# Shaping an antibody against a Clostridium C40 peptidase

The target is a C40 family peptidase from Clostridium, or possibly one domain of that protein. The site is built mostly from loops, which present a mix of aromatic rings, charged side chains and exposed backbone. The binder is an antibody Fv, made of a heavy and a light variable domain.

Target sequence: MTSDNIIAYASGFLGTRYVWGGTSPDPGFDCSGFVQYVYEHFGVHIGRTTYDQIKDGTEVSLDKLKPGDLVFFGTKQDPHHVGMYIGFGAYIHAPHTGDFIKVSPLNRSDYLTARRVM

Starting antibody: VH: EVQLVQSGAEVKKPGESLKISCKGSGYNFEDYRIGWVRQMPGEGLEWLGIIDPYSSSAKYSPSFQGQVTISVDKSINTAYLHWSSLKASDTAMYFCARLSDLEDEDGGYYAVFDPWGQGTLVTVSS VL: EIQMTQSPSTLSASVGDRVTITCRASQSVYLKLAWYQQKPGKAPKLLIYKASSLHSGVPSRFSASGSGTEFTLTISGLQPDDFATYYCQQDLEAPLAFGQGTKVEIK

Computed backbone of the complex, before any changes:
């Protein structure tokens, strides 16, 4: 398992629906369900919710990010969103209802922390 | 305007079948799940289940698994609650509601039921 | 599944009173809690999301607080329009359980 393999697998879901509470490509994923599903494919078990996932693995500072790291957004009391860093200042995520899995620039003002689970 | 309009009140006998409807308008129907909620006379709200109109996949509260069927016809933007054989204990008000995301000022998204249908009163008596 | 318990079940109050309703979750739901108001014969109406955020159009006399397993809804200066039944609901995971409700009645 390499970061290139994880990113390639995750990228296969670009355009998949966001579905609140979703854990699979059909009917779709929520933010935490998407990253959980990707890592499960590689035998890495992380929590179901952002509230669990933010405790998984080891914390990574912003300047030490590597492709595959989970990136979290929100506050310490409410880490409401998660995605996967893919390099080049970008992350892949399931954003919200009415949208699809996509790549976004990692420039959000609500960036919170990152976790390395692999 | 986002609206959910439910079918009219029903008076039925035990053993009859019934399908009540919830029609969505003012939005892309396939993008949002529809939940069903029961309220027995004088009682509180009970979550029955939820359906994804895109995939037609439904999940049910364990208390109601096998008692009703939730379905959708996305060609007419309509969700259904269906009994194959009504019981007197099915007498209740039934609401549908759209599971929506509300964005807070920090960019967080929170699932809520909004809007709600007006309700369908189902009366089952011999 | 996550169970939601409200107290009191019924509350008698007068116009102008401050009333407080509590909701307890069987396990932490973090901030994933909503409050709904329902009047007889009507559909529920969303009041509060994210444990404390007022939904659009909700009067400022409504407030809410809490996180984890303990939540409160407060009405400051009760109005005639506020005599209704109030429900909490967790939105962390399905089944999306409601509390059993709190009926606010005229004293």
């Amino acid at each position: 398992m390499t970061s290139d393999n994880i990113i390639a697998y995750a990228s296969g879901f670009l355009g998949t629906r966001y579905v609140w509470g979703g854990t699979s490509p059909d009917p779709g994923f929520d933010c935490s369900g998407f990253v959980q599903y990707v890592y499960e494919h590689f035998g890495v078990h992380i929590g179901r919710t952002t509230y669990d996932q933010i405790k998984d693995g080891t914390e990574v500072s912003l300047d030490k990010l590597k492709p595959g790291d989970l990136v979290f957004f929100g506050t310490k009391q409410d880490p409401h969103h998660v995605g996967m860093y893919i390099g080049f200042g970008a992350y892949i995520h399931a954003p919200h209802t009415g949208d699809f899995i996509k790549v976004s620039p990692l420039n959000r003002s609500d960036y919170l922390t990152a976790r390395r689970v692999m | 305007e986002v609206q959910l309009v439910q079918s009219g009140a029903e008076v039925k006998k035990p053993g009859e079948s019934l399908k009540i409807s919830c029609k969505g308008s003012g939005y892309n129907f396939e993008d949002y799940r529809i939940g069903w909620v029961r309220q027995m006379p004088g009682e509180g709200l009970e979550w029955l289940g939820i359906i994804d109109p895109y995939s037609s996949s439904a999940k049910y509260s364990p208390s109601f698994q096998g008692q009703v069927t939730i379905s959708v016809d996305k060609s007419i933007n309509t969700a259904y609650l269906h009994w194959s054989s009504l019981k007197a204990s099915d007498t209740a008000m039934y609401f549908c509601a759209r599971l929506s995301d509300l964005e807070d000022e920090d960019g967080g998204y929170y699932a809520v039921f909004d809007p709600w249908g007006q309700g369908t009163l189902v009366t089952v008596s011999s | 599944e996550i169970q939601m318990t409200q107290s009191p079940s019924t509350l008698s109050a007068s116009v102008g009173d401050r009333v407080t309703i509590t909701c307890r979750a069987s396990q932490s739901v973090y901030l994933k809690l909503a409050w709904y108001q329902q009047k007889p014969g009507k559909a529920p109406k969303l009041l509060i999301y994210k444990a404390s955020s007022l939904h659009s159009g909700v009067p400022s006399r409504f407030s809410a607080s809490g996180s984890g397993t303990e939540f409160t809804l407060t009405i400051s200066g009760l109005q005639p329009d506020d005599f209704a039944t109030y429900y909490c609901q967790q939105d962390l995971e399905a089944p999306l359980a409601f509390g059993q409700g709190t009926k606010v009645e005229i004293k």

Every structure described here, and every effect on binding, is a computed prediction rather than a measurement. Residues are numbered sequentially along each chain, without a standard antibody scheme.

In the starting design, target W20 lies against heavy L99, heavy A111 and light L96, while heavy R33 hydrogen bonds to its backbone. Heavy E30, D52 and Y54 gather around target R17. The heavy CDR3 loop reaches target D78, H96 and T97, and light Y30, K32 and L92 meet target Y51. Each candidate is made from the current lead, the best design so far, and compared with it.

## Light CDR3 and the two CDR1 loops

The first candidate carries light A94Y, and predicted binding is reduced. The alanine, in light CDR3, has no consistent contact with the target. With tyrosine there, the complex cannot be placed reliably, so no contact explains the loss. The starting design remains the current lead.

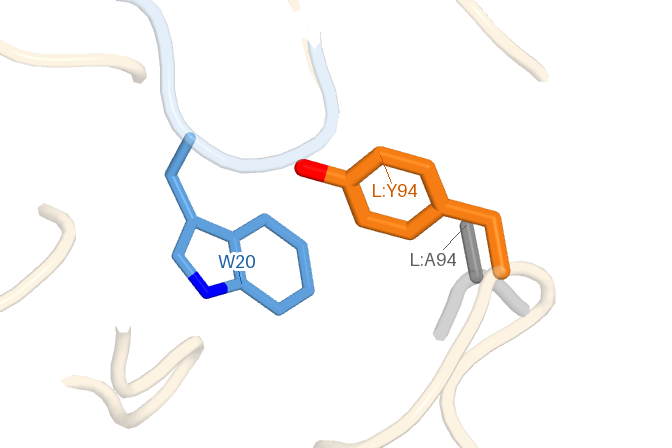
Light A94Y, overlaid on the starting pose near target W20, with the old side chain in gray, the new one in orange and the target in blue. Dashes in these pictures mark polar contacts in a single prediction; the description keeps to bonds found in a majority of the models.

Heavy D31N + light Y30M is also disfavored by the calculation. Heavy D31 only grazes target R17, T97 and G98, whereas light Y30 rests against target Y51. Losing that aromatic pairing is a plausible cost, but the new pose is uncertain and the two substitutions cannot be judged separately.

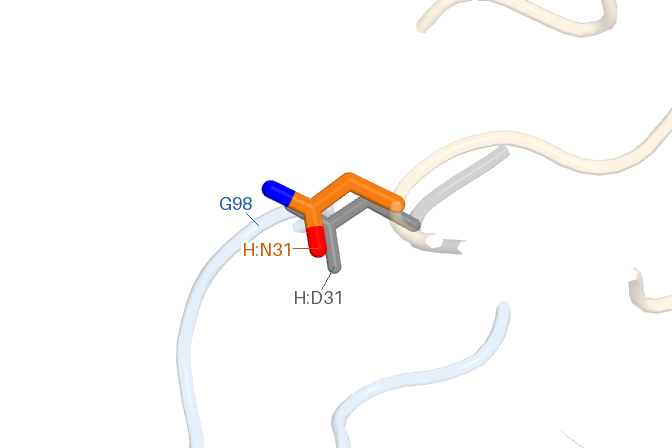
Heavy D31N beside target G98.

With heavy D31V + heavy R33Q, both in CDR1, the modelled interface improves. Valine skims the same target residues that the aspartate did. Glutamine keeps the hydrogen bond to the backbone of target W20, although it gives up the arginine's close contact with target V19.

New contacts appear elsewhere: heavy S57 meets target P27, heavy K59 hydrogen bonds to the backbone of target G21, and heavy D106 makes a backbone hydrogen bond with target R108. The shorter, neutral side chain at heavy 33 may let the antibody settle differently, but neither substitution is tested alone. Both are carried forward.

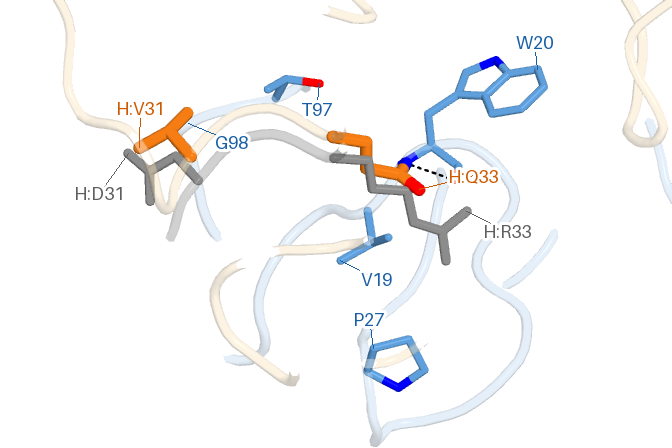
Heavy D31V + heavy R33Q with target V19, W20, P27, T97 and G98.

Heavy V31Y makes predicted affinity much lower. The valine sits at the fringe of target R17, T97 and G98, and the tyrosine version yields no dependable pose. A large ring may be hard to fit beside this stretch of the target, though that is only an inference. Valine stays.

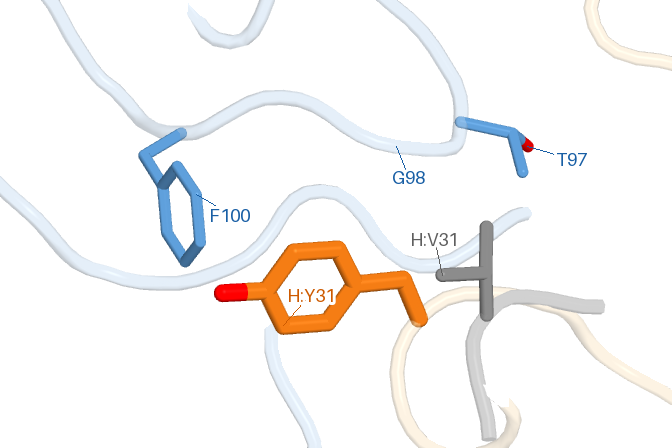
Heavy V31Y near target T97, G98 and F100.

## The CDR3 loops around target T97 and W20

Heavy D101E lengthens an acidic side chain in CDR3, and predicted binding is greatly improved. Aspartate already hydrogen bonds to both the side chain and the backbone of target T97. Glutamate preserves those bonds and also lies snugly against the threonine.

The charge is the same, so the likely advantage is reach: an extra methylene gives the carboxylate more freedom to position itself and adds a little nonpolar surface. The bond between heavy D106 and target R108 disappears, as does a contact between heavy Y109 and target W20, but those losses appear affordable. This candidate becomes the current lead.

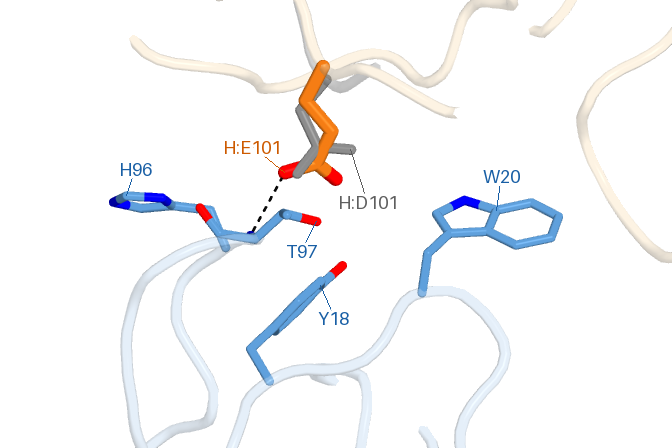
Heavy D101E among target Y18, W20, H96 and T97.

Light A94Y, tried on this new background, is strongly disfavored by the calculation. Alanine just brushes target W20, while tyrosine presses against both target W20 and G21. The added contacts do not explain the result, and they show that covering more of the target need not help. The current lead keeps its alanine.

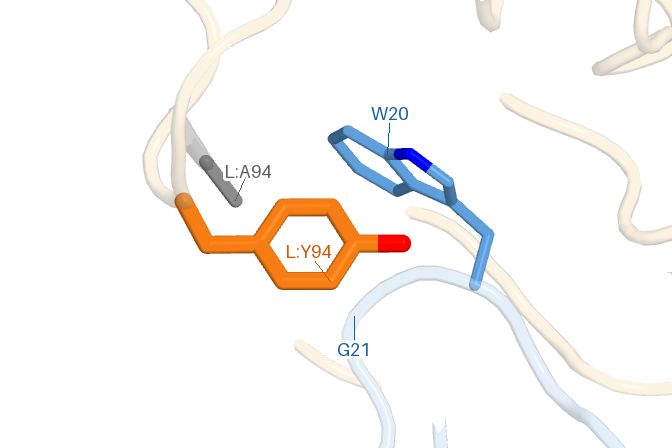
Light A94Y next to target W20 and G21.

Under heavy Y109S + light Y30V, the modelled interface deteriorates sharply. Heavy Y109 leans on target H96, and the much smaller serine makes no lasting contact. In light CDR1, valine still meets target Y51 and also reaches target D78. Removing two broad rings probably sacrifices useful surface, although the share due to each is unknown. Both tyrosines are retained.

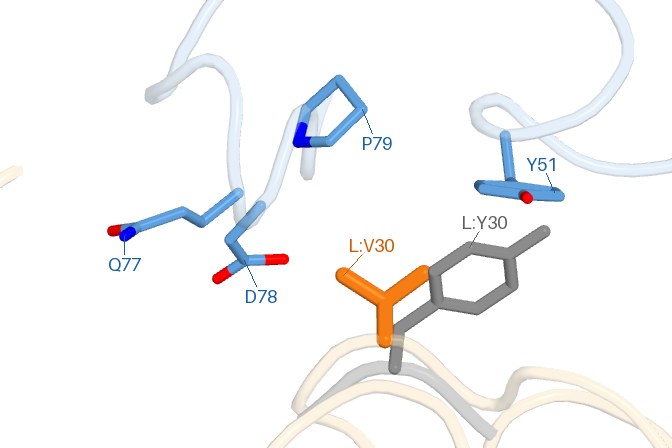
Light Y30V with target Y51, Q77, D78 and P79.

Heavy A111P leaves predicted binding essentially unchanged. Alanine and proline both sit against target W20, and either offers a compact nonpolar surface suited to an indole ring. Proline also restricts the backbone, which this part of CDR3 seems to tolerate. The current lead stays as it is.

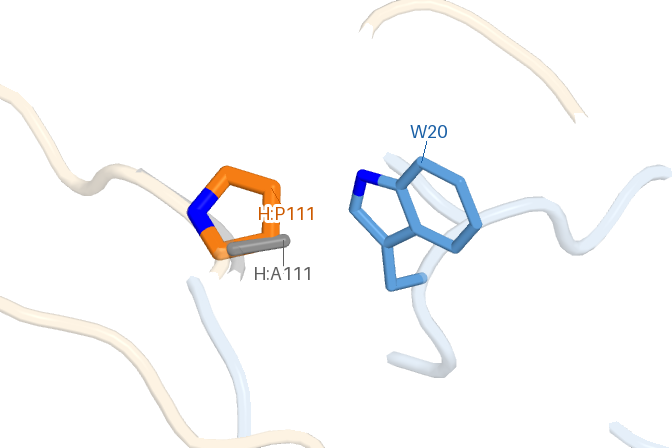
Heavy A111P beside target W20.

Predicted affinity is higher with light D91T. This CDR3 residue makes only glancing contact with target W20 before and after, so the contacts offer no explanation. One possibility is that a neutral threonine is easier to shelter from water near the tryptophan than a charged carboxylate. The substitution joins the current lead.

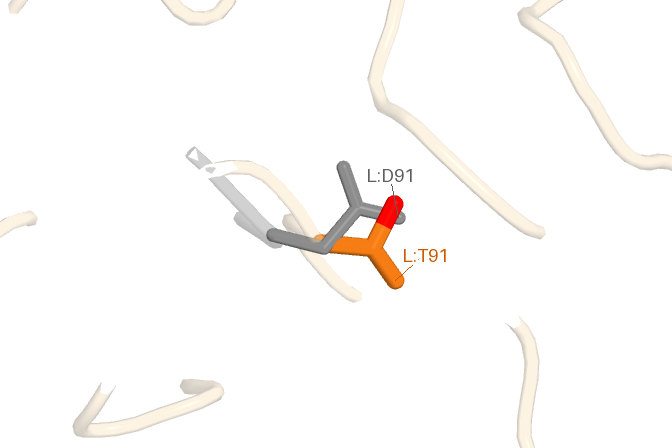
Light D91T, with no target residue near enough to be drawn.

Heavy D106G makes no clear difference to predicted binding. The aspartate lies at the edge of target D110, and glycine lightly touches target H80 and D110. Removing an acid near another acid might be expected to help, but this contact is apparently too marginal to matter. The candidate is set aside.

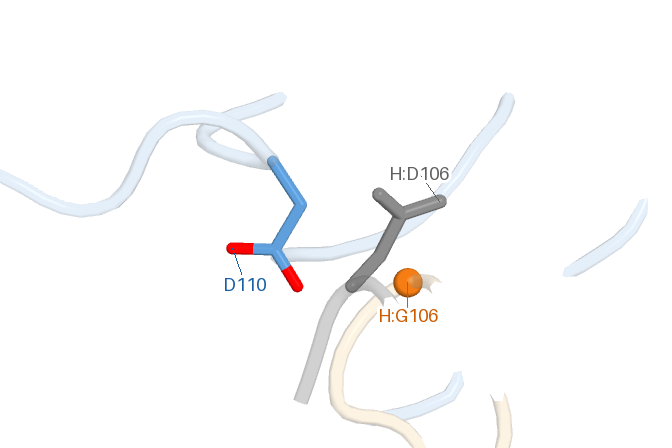
Heavy D106G near target D110.

## Heavy CDR2 and the other contact loops

The next candidate combines heavy Y54P + heavy D106G + heavy A111P + light A94Y, and the calculation favors it. In CDR2, heavy P54 takes over the tyrosine's contact with target R17. Heavy G106 remains peripheral, and heavy P111 stays against target W20. Light Y94 now both touches that tryptophan closely and hydrogen bonds to its backbone.

Other residues respond too. Heavy D52 gains contact with target P27, and heavy E101 settles against target Y18 and hydrogen bonds to it, while heavy K59 loses its bond to target G21.

Individually, light A94Y was disfavored on two earlier backgrounds, and heavy D106G and A111P were each neutral. Heavy Y54P has no separate test. The combination may shift the fit enough to give light Y94 a useful geometry, but no single substitution can take the credit. All four are carried forward.

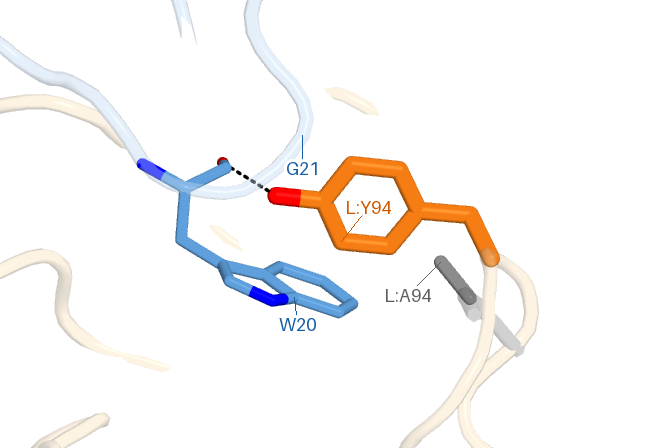
Light A94Y in the combined candidate, with target W20 and G21.

Predicted binding is greatly reduced by heavy Q33V + heavy S55M. Valine has no polar side chain group to continue the glutamine's hydrogen bond to the backbone of target W20, and it only grazes target V19. Methionine extends the serine's contact with target P27 to target D26, but heavy S57 loses its own contact with that proline. The missing hydrogen bond and crowding in CDR2 are both plausible causes. Neither substitution is kept.

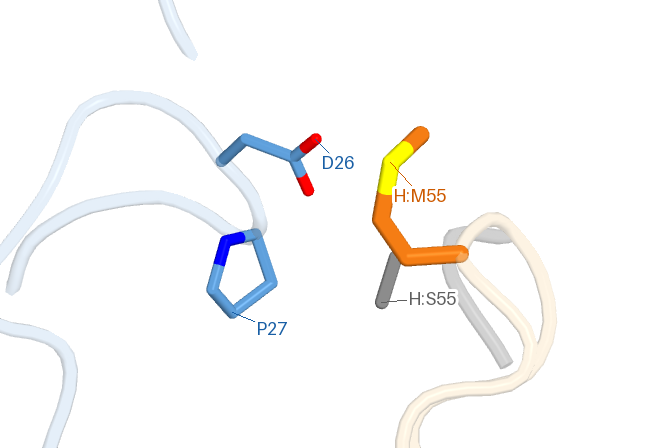
Heavy S55M beside target D26 and P27.

Heavy S57N + heavy G107R + light Y30V + light L31R gives a much lower predicted affinity. The contacts change little. Heavy N57 still meets target P27, and heavy R107 adds a faint touch of target D110 to those with target H80 and R108. Light V30 contacts target Y51 and D78, while light R31 lies against target D78 as the leucine did.

Neither arginine forms a salt bridge with the nearby acid, so each may bring charge and bulk with little return. The light Y30 ring is also gone, but the cause cannot be isolated. The current lead stands.

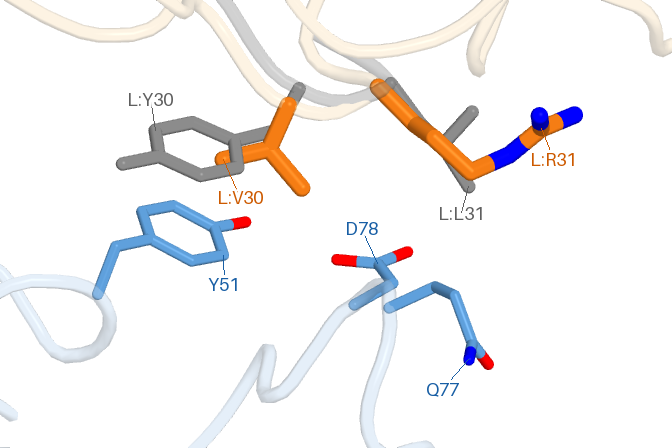
Light Y30V + light L31R with target Y51, Q77 and D78.

For heavy S55R + light L31R, the modelled interface deteriorates. Heavy R55 keeps the contact with target P27, reaches target D26 and forms a salt bridge with it. Light R31 again touches target D78 without such a bridge. An exposed ion pair may not repay the cost of ordering a long side chain and displacing its water, though either substitution could be responsible. Both are dropped.

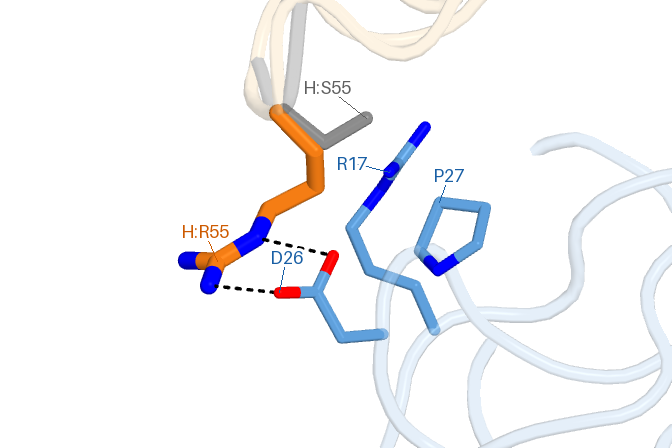
Heavy S55R among target R17, D26 and P27.

## The aromatic contacts at target Y51 and W20

Light K32R + light S53N improves predicted binding. In the current lead, light K32 only skims target Y51, whereas arginine hydrogen bonds to it. Its guanidinium group reaches farther than lysine's amine and offers several donors, which suits a tyrosine hydroxyl.

Light 53, in CDR2, has no persistent target contact as either serine or asparagine. The new bond is therefore the visible change, but an indirect contribution from the asparagine cannot be excluded. The pair enters the current lead.

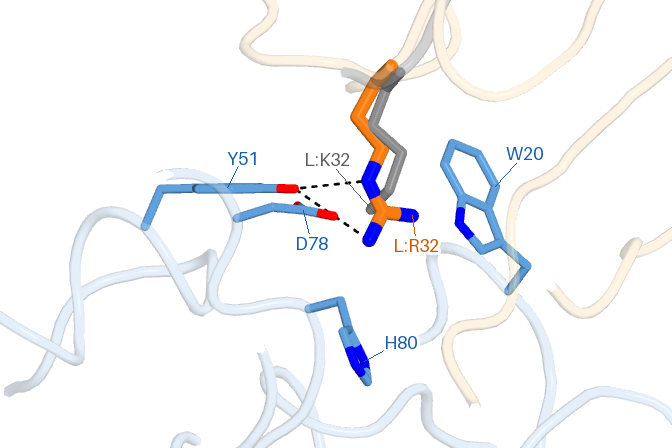
Light K32R with target W20, Y51, D78 and H80.

Heavy P111D + light Y30I is heavily disfavored by the calculation. Aspartate stays against target W20 and even adds a hydrogen bond to it, while isoleucine maintains contact with target Y51. The losses appear elsewhere: heavy Q33 no longer rests on target V19, heavy E101 loses its close fit against target Y18, and light Y94 loses its bond to the backbone of target W20.

A charge in the nonpolar surroundings of the tryptophan may disturb the wider fit, and replacing the light Y30 ring may add to the damage. Neither substitution is adopted.

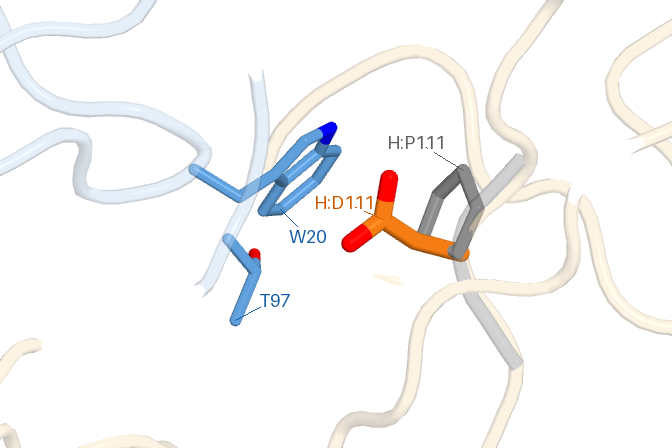
Heavy P111D near target W20 and T97.

## The whole interface

The best design overall is the one produced by light K32R + light S53N. Relative to the start, it carries heavy D31V, R33Q, Y54P, D101E, D106G and A111P, together with light K32R, S53N, D91T and A94Y. Its predicted binding is greatly improved over the starting antibody, and its interface is modelled with confidence.

Final antibody: VH: EVQLVQSGAEVKKPGESLKISCKGSGYNFEVYQIGWVRQMPGEGLEWLGIIDPPSSSAKYSPSFQGQVTISVDKSINTAYLHWSSLKASDTAMYFCARLSELEDEGGGYYPVFDPWGQGTLVTVSS VL: EIQMTQSPSTLSASVGDRVTITCRASQSVYLRLAWYQQKPGKAPKLLIYKASNLHSGVPSRFSASGSGTEFTLTISGLQPDDFATYYCQQTLEYPLAFGQGTKVEIK

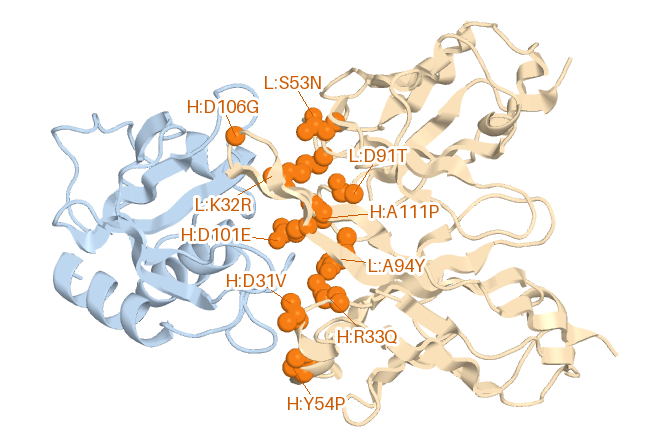
The whole final complex, with the target in pale blue, the antibody in pale orange and the side chains that differ from the start as orange spheres.

## What this target wants from a binder

Around target W20, the predictions favor nonpolar side chains for the ring and polar partners for the backbone. Heavy L99, light L96 and an alanine or proline at heavy 111 supply the first, while heavy Q33 and light Y94 supply the second. That tyrosine depends on context, since it is favored only as part of a combination. Nearby, threonine is preferred to aspartate at light 91.

At target T97, the clearest single preference is glutamate at heavy 101, which also reaches target Y18 in the final model. Target Y51 is best served by light Y30 and L92, with a hydrogen bond from light R32. Heavy E30, D52 and P54 hold target R17, small serines at heavy 55 and 57 meet target P27, and heavy Y32, Y109 and Y110 cover target T97, H96 and D78, respectively.

The calculations disfavor tyrosine at heavy 31. They also disfavor every candidate that replaces light Y30 or heavy Y109, enlarges heavy S55, puts arginine at light 31, removes the hydrogen bond from heavy 33 or places an acid at heavy 111, although all of that evidence comes from combined substitutions. An extra contact or salt bridge is not enough to raise predicted affinity, so each needs to be judged by how the rest of the interface responds.